The starting design is a 91-residue minibinder that lays two helices against the bacterial flagellar protein FliJ.

Target sequence: MKRFKFRLDPVIRYRQYLERIARIELARDKQALIESKNRIREIKQARRNTARELDREQAQGIEVDRYRVFTGYLQGLLHEIESESERLVEIGVRIRQKQEAVKAETIKKKTLEWLKQTEYNKYLEWINRAEQKAADDLSGLRRKSVSSRQ

Starting design: MSKKERDILELLNLMEGLIKEAKQITERYLKEIEETIRRAKKAVEEGESDEKVLKILRELKRVIRDARFHRKVSPQMLEELVDEVIEEVRS

Co-folded model of the target and the binder:
Amino acid sequence: MKRFKFRLDPVIRYRQYLERIARIELARDKQALIESKNRIREIKQARRNTARELDREQAQGIEVDRYRVFTGYLQGLLHEIESESERLVEIGVRIRQKQEAVKAETIKKKTLEWLKQTEYNKYLEWINRAEQKAADDLSGLRRKSVSSRQ
Amino acid sequence: MSKKERDILELLNLMEGLIKEAKQITERYLKEIEETIRRAKKAVEEGESDEKVLKILRELKRVIRDARFHRKVSPQMLEELVDEVIEEVRS
Repeated sequence: MKRFKFRLDPVIRYRQYLERIARIELARDKQALIESKNRIREIKQARRNTARELDREQAQGIEVDRYRVFTGYLQGLLHEIESESERLVEIGVRIRQKQEAVKAETIKKKTLEWLKQTEYNKYLEWINRAEQKAADDLSGLRRKSVSSRQ
Repeated sequence: MSKKERDILELLNLMEGLIKEAKQITERYLKEIEETIRRAKKAVEEGESDEKVLKILRELKRVIRDARFHRKVSPQMLEELVDEVIEEVRS
């Protein structure tokens, strides 16, 4: 009997490779998201610490020039938060796009896997019919042989 | 047209489609690289801040890095599909 062969197996392997690549790209952007969130957290903590120090010095009486140094630095930190927040939004858009790309490659792969399974099931049915016919033919020959001797 | 001829053409059409898909993917990321380079050039020409220029260059590295993995119809896959066509012709 013939062994089962699915002629599009090379395409399945190719689709598996493409799916793997898409998942690697997604993982990289997920890591970039984590790093961006951590950077924002660090800048916010620096801003809180600086604001607390400014409050303490204002209670003691602060010179105008020193006040301007504090407010300039706080304004710079706010700008950094805004800039990194824009980057975080951009990373989020990329993640959603790459999630859709992973889905698309997975669907293409699974469609071929389903086709392969369907063809394998037909192959099993063909084998079962061939084995049943061989068994029936053999039983008929044994009955004729016994009957002829009697 | 005979069933043998239809089967041969189906395999060749599949191979052609896989190549067209790979070409389209390649064209898309090359265009994205080119457009990102053009944006970086424009930012420099217009005297944009170093921070804005660096943001575009980081995007350019990302696009190039992603493009690195858009390889390629596998030569082995294509060779195996050609073997299937040869078997069909000989059948």

The binder's first helix touches target L8 and V11 and forms salt bridges with target R15 and K108. Its second helix runs from target R28 past Y14 and P10, ending with glutamates beside target K5 and R7. All structures and effects on binding described here come from prediction, not from laboratory tests.

## Design 1: E80N and E84Y

Problem: For predicted binding, is the E80N, E84Y variant an upgrade or a downgrade?

Solution: A large downgrade, with no reliable placement on the target. In the starting design, binder E80 pairs with target R13, and binder E84 with target K5 and R7. Both replacements are neutral, so lost charge attraction is a plausible cause, though the two edits cannot be separated.

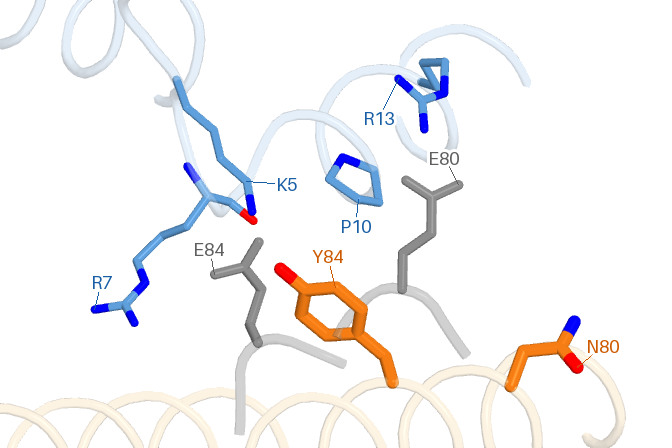
E80N and E84Y overlaid on the earlier pose near target K5, R7, P10 and R13, with old side chains gray, new ones orange and target residues blue. Here and below, any dashes link polar atoms that lie close in one sampled model; a bond that most other predictions lack is treated as absent in the text.

## Design 2: E80Y and L81R

Problem: How do E80Y and L81R compare with the best design so far?

Solution: They are predicted to underperform it badly. Binder L81 rests against target V11, and arginine would bring a charge to that greasy spot, while tyrosine gives up the salt bridge to target R13. No dependable pose emerges to show which matters more.

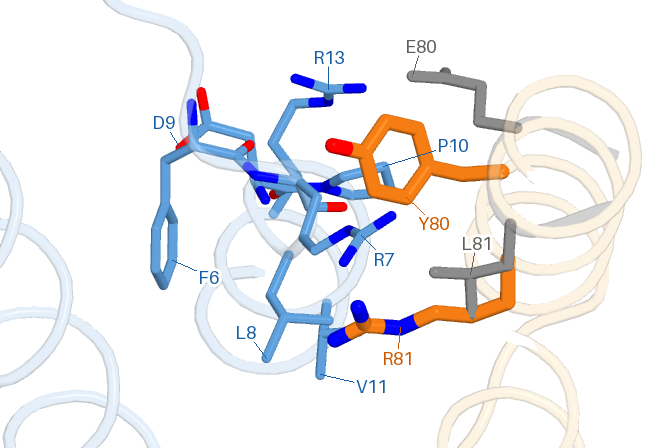
E80Y and L81R overlaid on the earlier pose near target R7, P10, V11 and R13.

## Design 3: R62F and M77K

Problem: Would R62F and M77K help or hurt the modelled interaction?

Solution: Hurt, severely, leaving the pose uncertain. Phenylalanine would remove a likely repulsion between binder R62 and target R94 and K98. However, binder M77 nestles among target P10, V11 and Y14, where burying a charged lysine could cost much more.

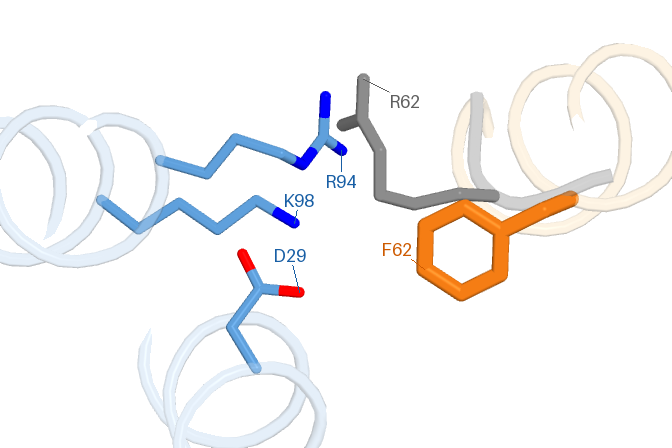
R62F with target D29, R94 and K98.

## Design 4: E84F and E88I

Problem: Is the E84F, E88I variant expected to bind better or worse than the best design so far?

Solution: Much worse, and it finds no convincing position. Binder E84 and E88 both pair with target R7, and E84 also reaches target K5. Hydrophobic replacements cannot make these salt bridges, which suggests that this basic loop prefers acidic partners.

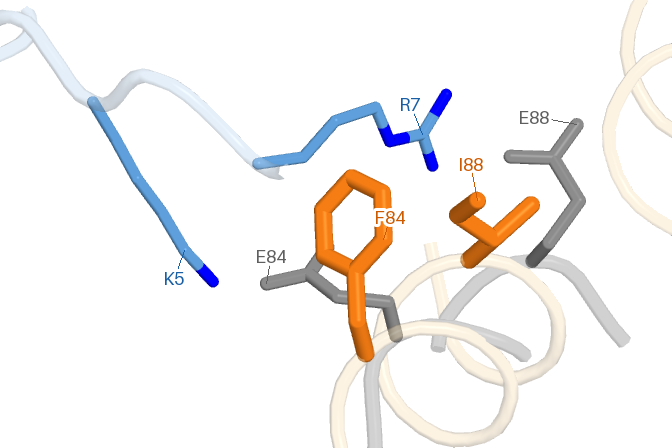
E84F and E88I overlaid on the earlier pose near target K5 and R7.

## Design 5: D66N and L81I

Problem: Is predicted binding diminished in the D66N, L81I variant?

Solution: Yes, greatly, with no trustworthy pose. Neutralizing binder D66 removes a like charge beside target E25, but also a salt bridge to target K98. Isoleucine at binder 81 stays hydrophobic, yet branches nearer the backbone and may fit target V11 less well.

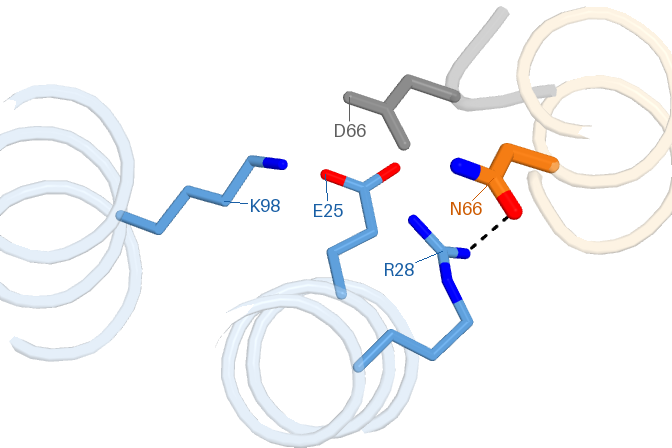
D66N with target E25, R28 and K98.

## Design 6: L81I and E87L

Problem: What consequence do L81I and E87L have for predicted binding?

Solution: It becomes far weaker, and the placement is unreliable. Leucine cannot keep binder E87's salt bridge to target K5. L81I again reshapes the side chain facing target V11, so suspicion of it grows, although its partner edit could also be responsible.

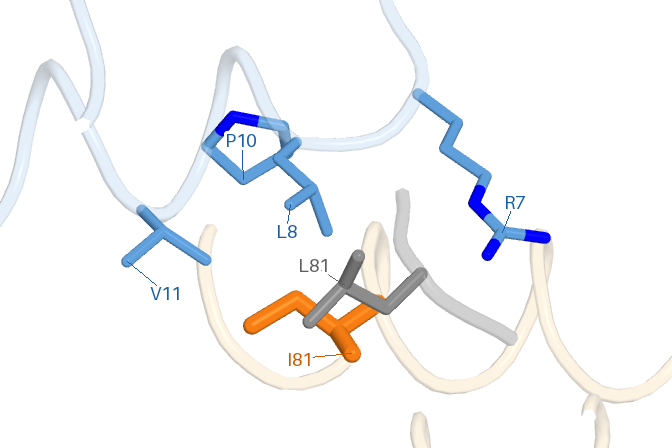
L81I with target R7, L8, P10 and V11.

## Design 7: M77I and E88Y

Problem: Do M77I and E88Y make a predicted upgrade or downgrade?

Solution: A steep downgrade, without a settled pose. Flexible methionine at binder 77 reaches target P10, V11 and Y14, and the shorter, stiffer isoleucine may not. Tyrosine at binder 88 also forfeits a salt bridge to target R7.

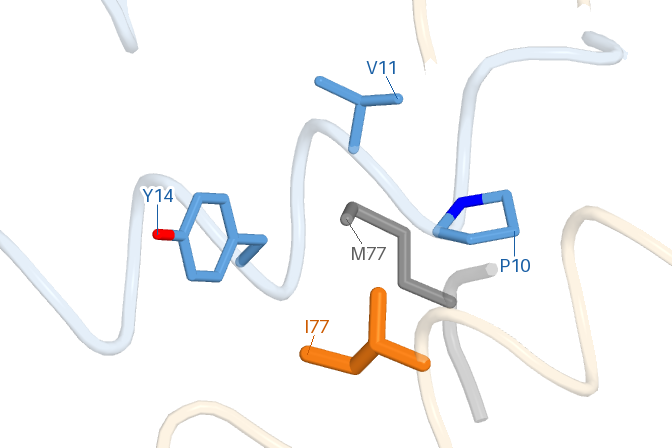
M77I with target P10, V11 and Y14.

## Design 8: D66W and E84W

Problem: How does the D66W, E84W variant measure up to the best design so far?

Solution: It is predicted to fall far short, with no credible docking. Bulky, neutral rings replace the acids that pair with target K98 (binder D66) and target K5 and R7 (binder E84). Lost attraction or crowding could explain it. The starting design remains the best so far.

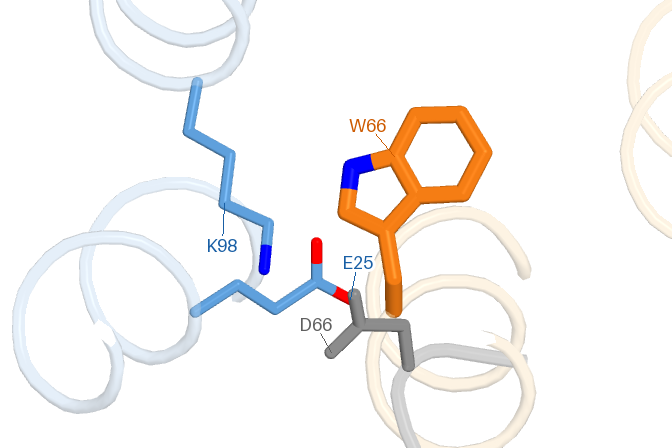
D66W and E84W overlaid on the earlier pose, with target E25 and K98.

## Design 9: F69E and H70F

Problem: Would F69E and H70F help or hurt the predicted interaction?

Solution: Help, by a large margin, and the pose shifts. Binder F69 lay against target I21 and R28, whereas E69 lies against target Y17. Binder H70 only grazed target E25, whereas F70 meets target Y14 and L18.

Binder I25 now touches target L18 too, and binder R62 leaves target R94 and K98 for another positive neighbour, target R28. Fuller coverage of the target's aromatic and hydrophobic face may explain the gain, though neither edit can be credited alone. Both are carried forward.

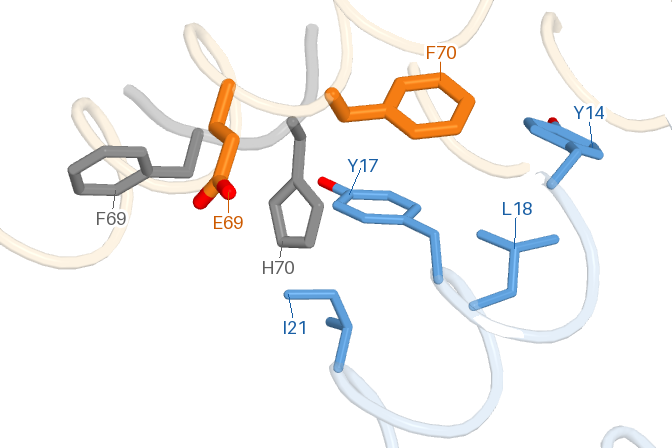
F69E and H70F, with the old binder overlaid on the new pose, near target Y14, Y17, L18 and I21.

## Design 10: Y29L and V73Y

Problem: Would the Y29L, V73Y variant be expected to bind better or worse than the best design so far?

Solution: Worse. Binder V73 touches both target Y14 and Y17, but tyrosine keeps only Y17, perhaps because it is too large to sit between them. Leucine at binder 29 also loses the old ring's faint contact with target I21 and E25.

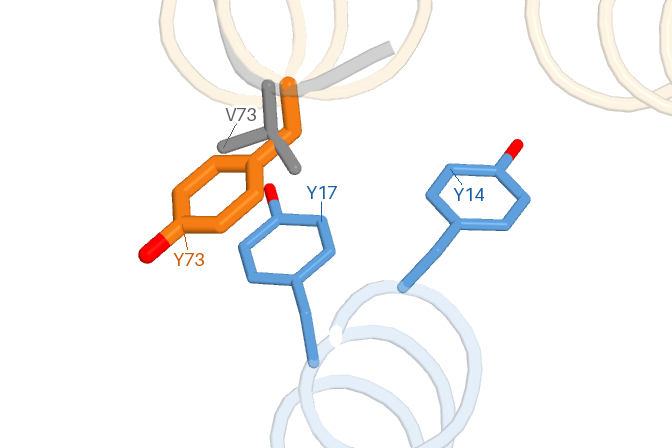
V73Y with target Y14 and Y17.

## Design 11: E69W and L81I

Problem: Do E69W and L81I diminish modelled binding?

Solution: Yes, sharply, and the pose becomes doubtful. Tryptophan may crowd target Y17, which binder E69 lies against. But L81I, facing target V11, has already accompanied two large losses, so tryptophan need not be the cause.

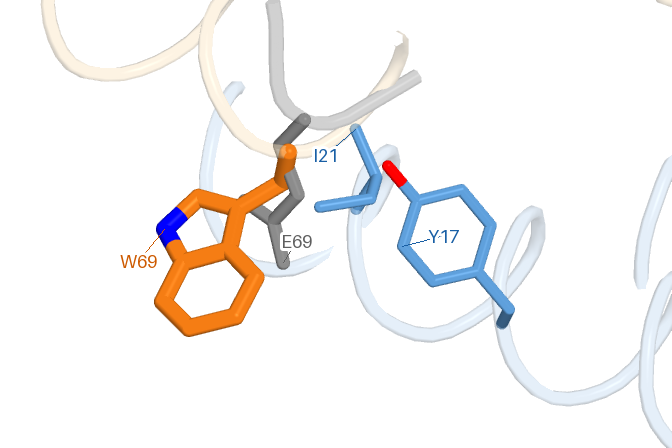
E69W overlaid on the earlier pose near target Y17 and I21.

## Design 12: S74Q and E80R

Problem: What do S74Q and E80R do to predicted binding?

Solution: It is essentially unchanged, and neither edit is kept. Glutamine at binder 74 leans on target Y14, which serine only brushed. Arginine at binder 80 still touches target P10 but puts a like charge beside target R13, and binder L18 loses target V11. Gains and losses may cancel, but the R13 salt bridge appears dispensable here.

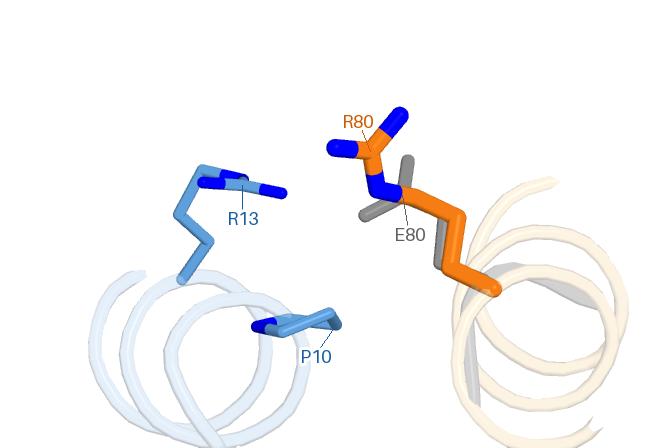
E80R with target P10 and R13.

## Design 13: L18V and R28K

Problem: Is the L18V, R28K variant a predicted upgrade or downgrade?

Solution: A downgrade. Binder L18 spans target V11 and Y14, while the shorter valine reaches only Y14. Lysine at binder 28 preserves the salt bridge to target E25. Binder L14 also loses target L8, and binder E69 loses target Y17, so looser packing seems the likelier explanation.

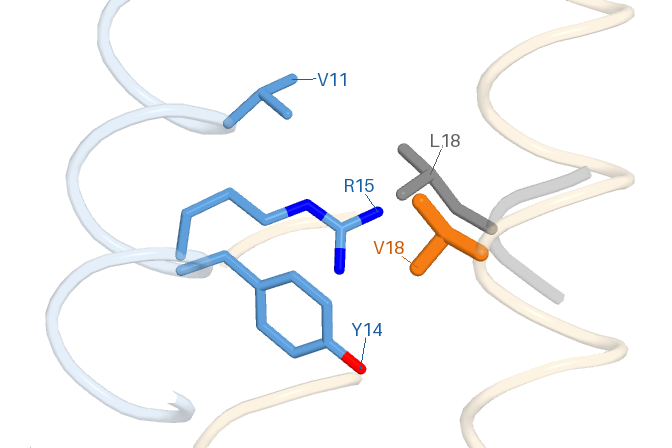
L18V with target V11, Y14 and R15.

## Design 14: S74N and P75S

Problem: How do S74N and P75S fare against the best design so far?

Solution: They are predicted to outperform it. Where binder S74 hardly reached target Y14, asparagine both presses against it and forms a hydrogen bond. Binder 75 has no lasting target contact before or after, but removing proline may steady the helix. Binder D66 also no longer sits close to the like-charged target E25. Both edits are carried forward, their separate contributions unknown.

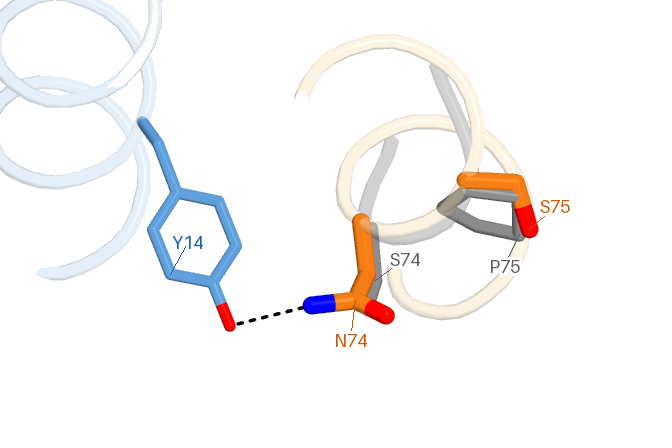
S74N and P75S with target Y14.

## Design 15: L14Y and N74Y

Problem: Are L14Y and N74Y expected to help or hurt?

Solution: Neither, really, so they are not kept. Tyrosine at binder 14 retains target L8 and adds target V11. Tyrosine at binder 74 still touches target Y14 but loses the hydrogen bond, while binder E21 gains one to that same residue. Binder R28 loses its salt bridge to target E25. These exchanges may roughly balance.

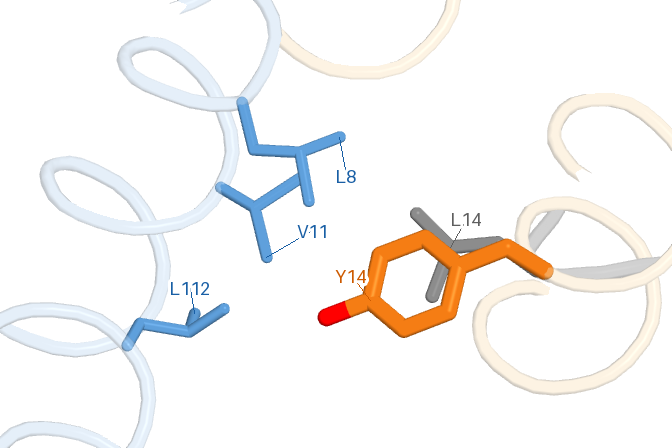
L14Y with target L8, V11 and L112.

## Design 16: F70H and S75L

Problem: Is the F70H, S75L variant predicted to bind better or worse than the best design so far?

Solution: About the same, and it is set aside. Histidine at binder 70 gives up target L18 but touches target Y14 and Y17, hydrogen bonding to Y14 and, through a backbone contact, to Y17. Binder 75 still makes no stable contact. Polar bonds may offset the lost hydrophobic contact, so phenylalanine does not seem essential in this pose.

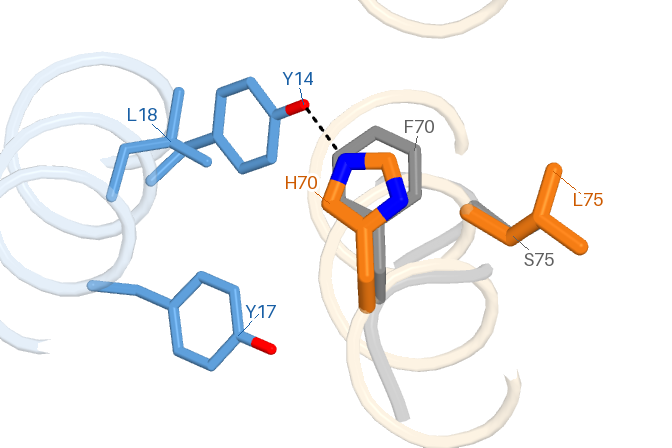
F70H and S75L with target Y14, Y17 and L18.

## Design 17: L11W and I25M

Problem: Is computed binding diminished by L11W and I25M?

Solution: No, it holds about level, and the edits are not adopted. Tryptophan at binder 11 keeps target R7 and adds target L8, but binder L14 loses L8. Methionine at binder 25 trades target L18 for target I21. Contacts seem to be redistributed with little net benefit.

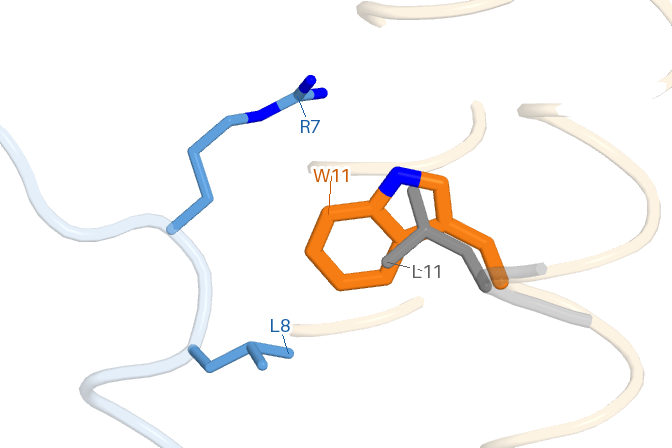
L11W with target R7 and L8.

## What the target wants

The overall best is design 14, carrying F69E, H70F, S74N and P75S. It has a confidently modelled interface and is predicted to bind far better than the starting design.

Final design: MSKKERDILELLNLMEGLIKEAKQITERYLKEIEETIRRAKKAVEEGESDEKVLKILRELKRVIRDAREFRKVNSQMLEELVDEVIEEVRS

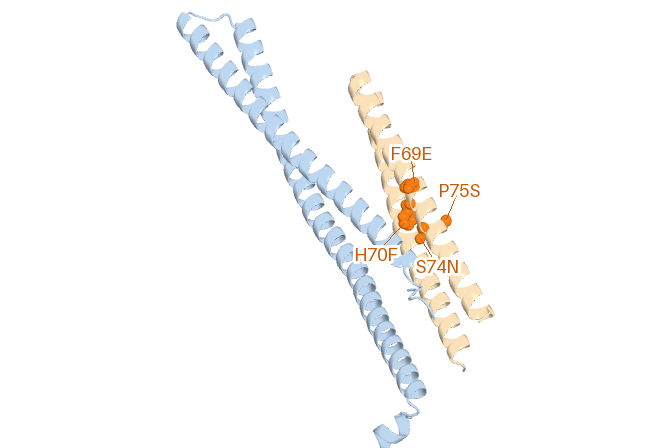
The whole final complex, with the target pale blue, the binder pale orange and the side chains that differ from the start as orange spheres.

The predictions favor close coverage of target P10, V11, Y14, Y17 and L18. On the binder, that means leucine at 18 and 81, methionine at 77 and a compact valine at 73. Around the two target tyrosines, they favor binder E69, a phenylalanine or histidine ring at 70, and asparagine at 74, accompanied by serine in place of proline at 75.

They also favor keeping binder E84, E87 and E88 beside target K5 and R7. Binder E21 pairs with target R15 and K108, and binder D66 with target R28, in the final pose. Binder 11, 14, 25 and 80 appear more tolerant, although larger side chains there bring no clear gain.

The choices to avoid are neutralizing the acids at binder 66, 84, 87 and 88, putting a positive charge or isoleucine at 77 or 81, shortening 18 and enlarging 73. Because every edit comes paired with another, these position-by-position preferences remain inferences from the predictions.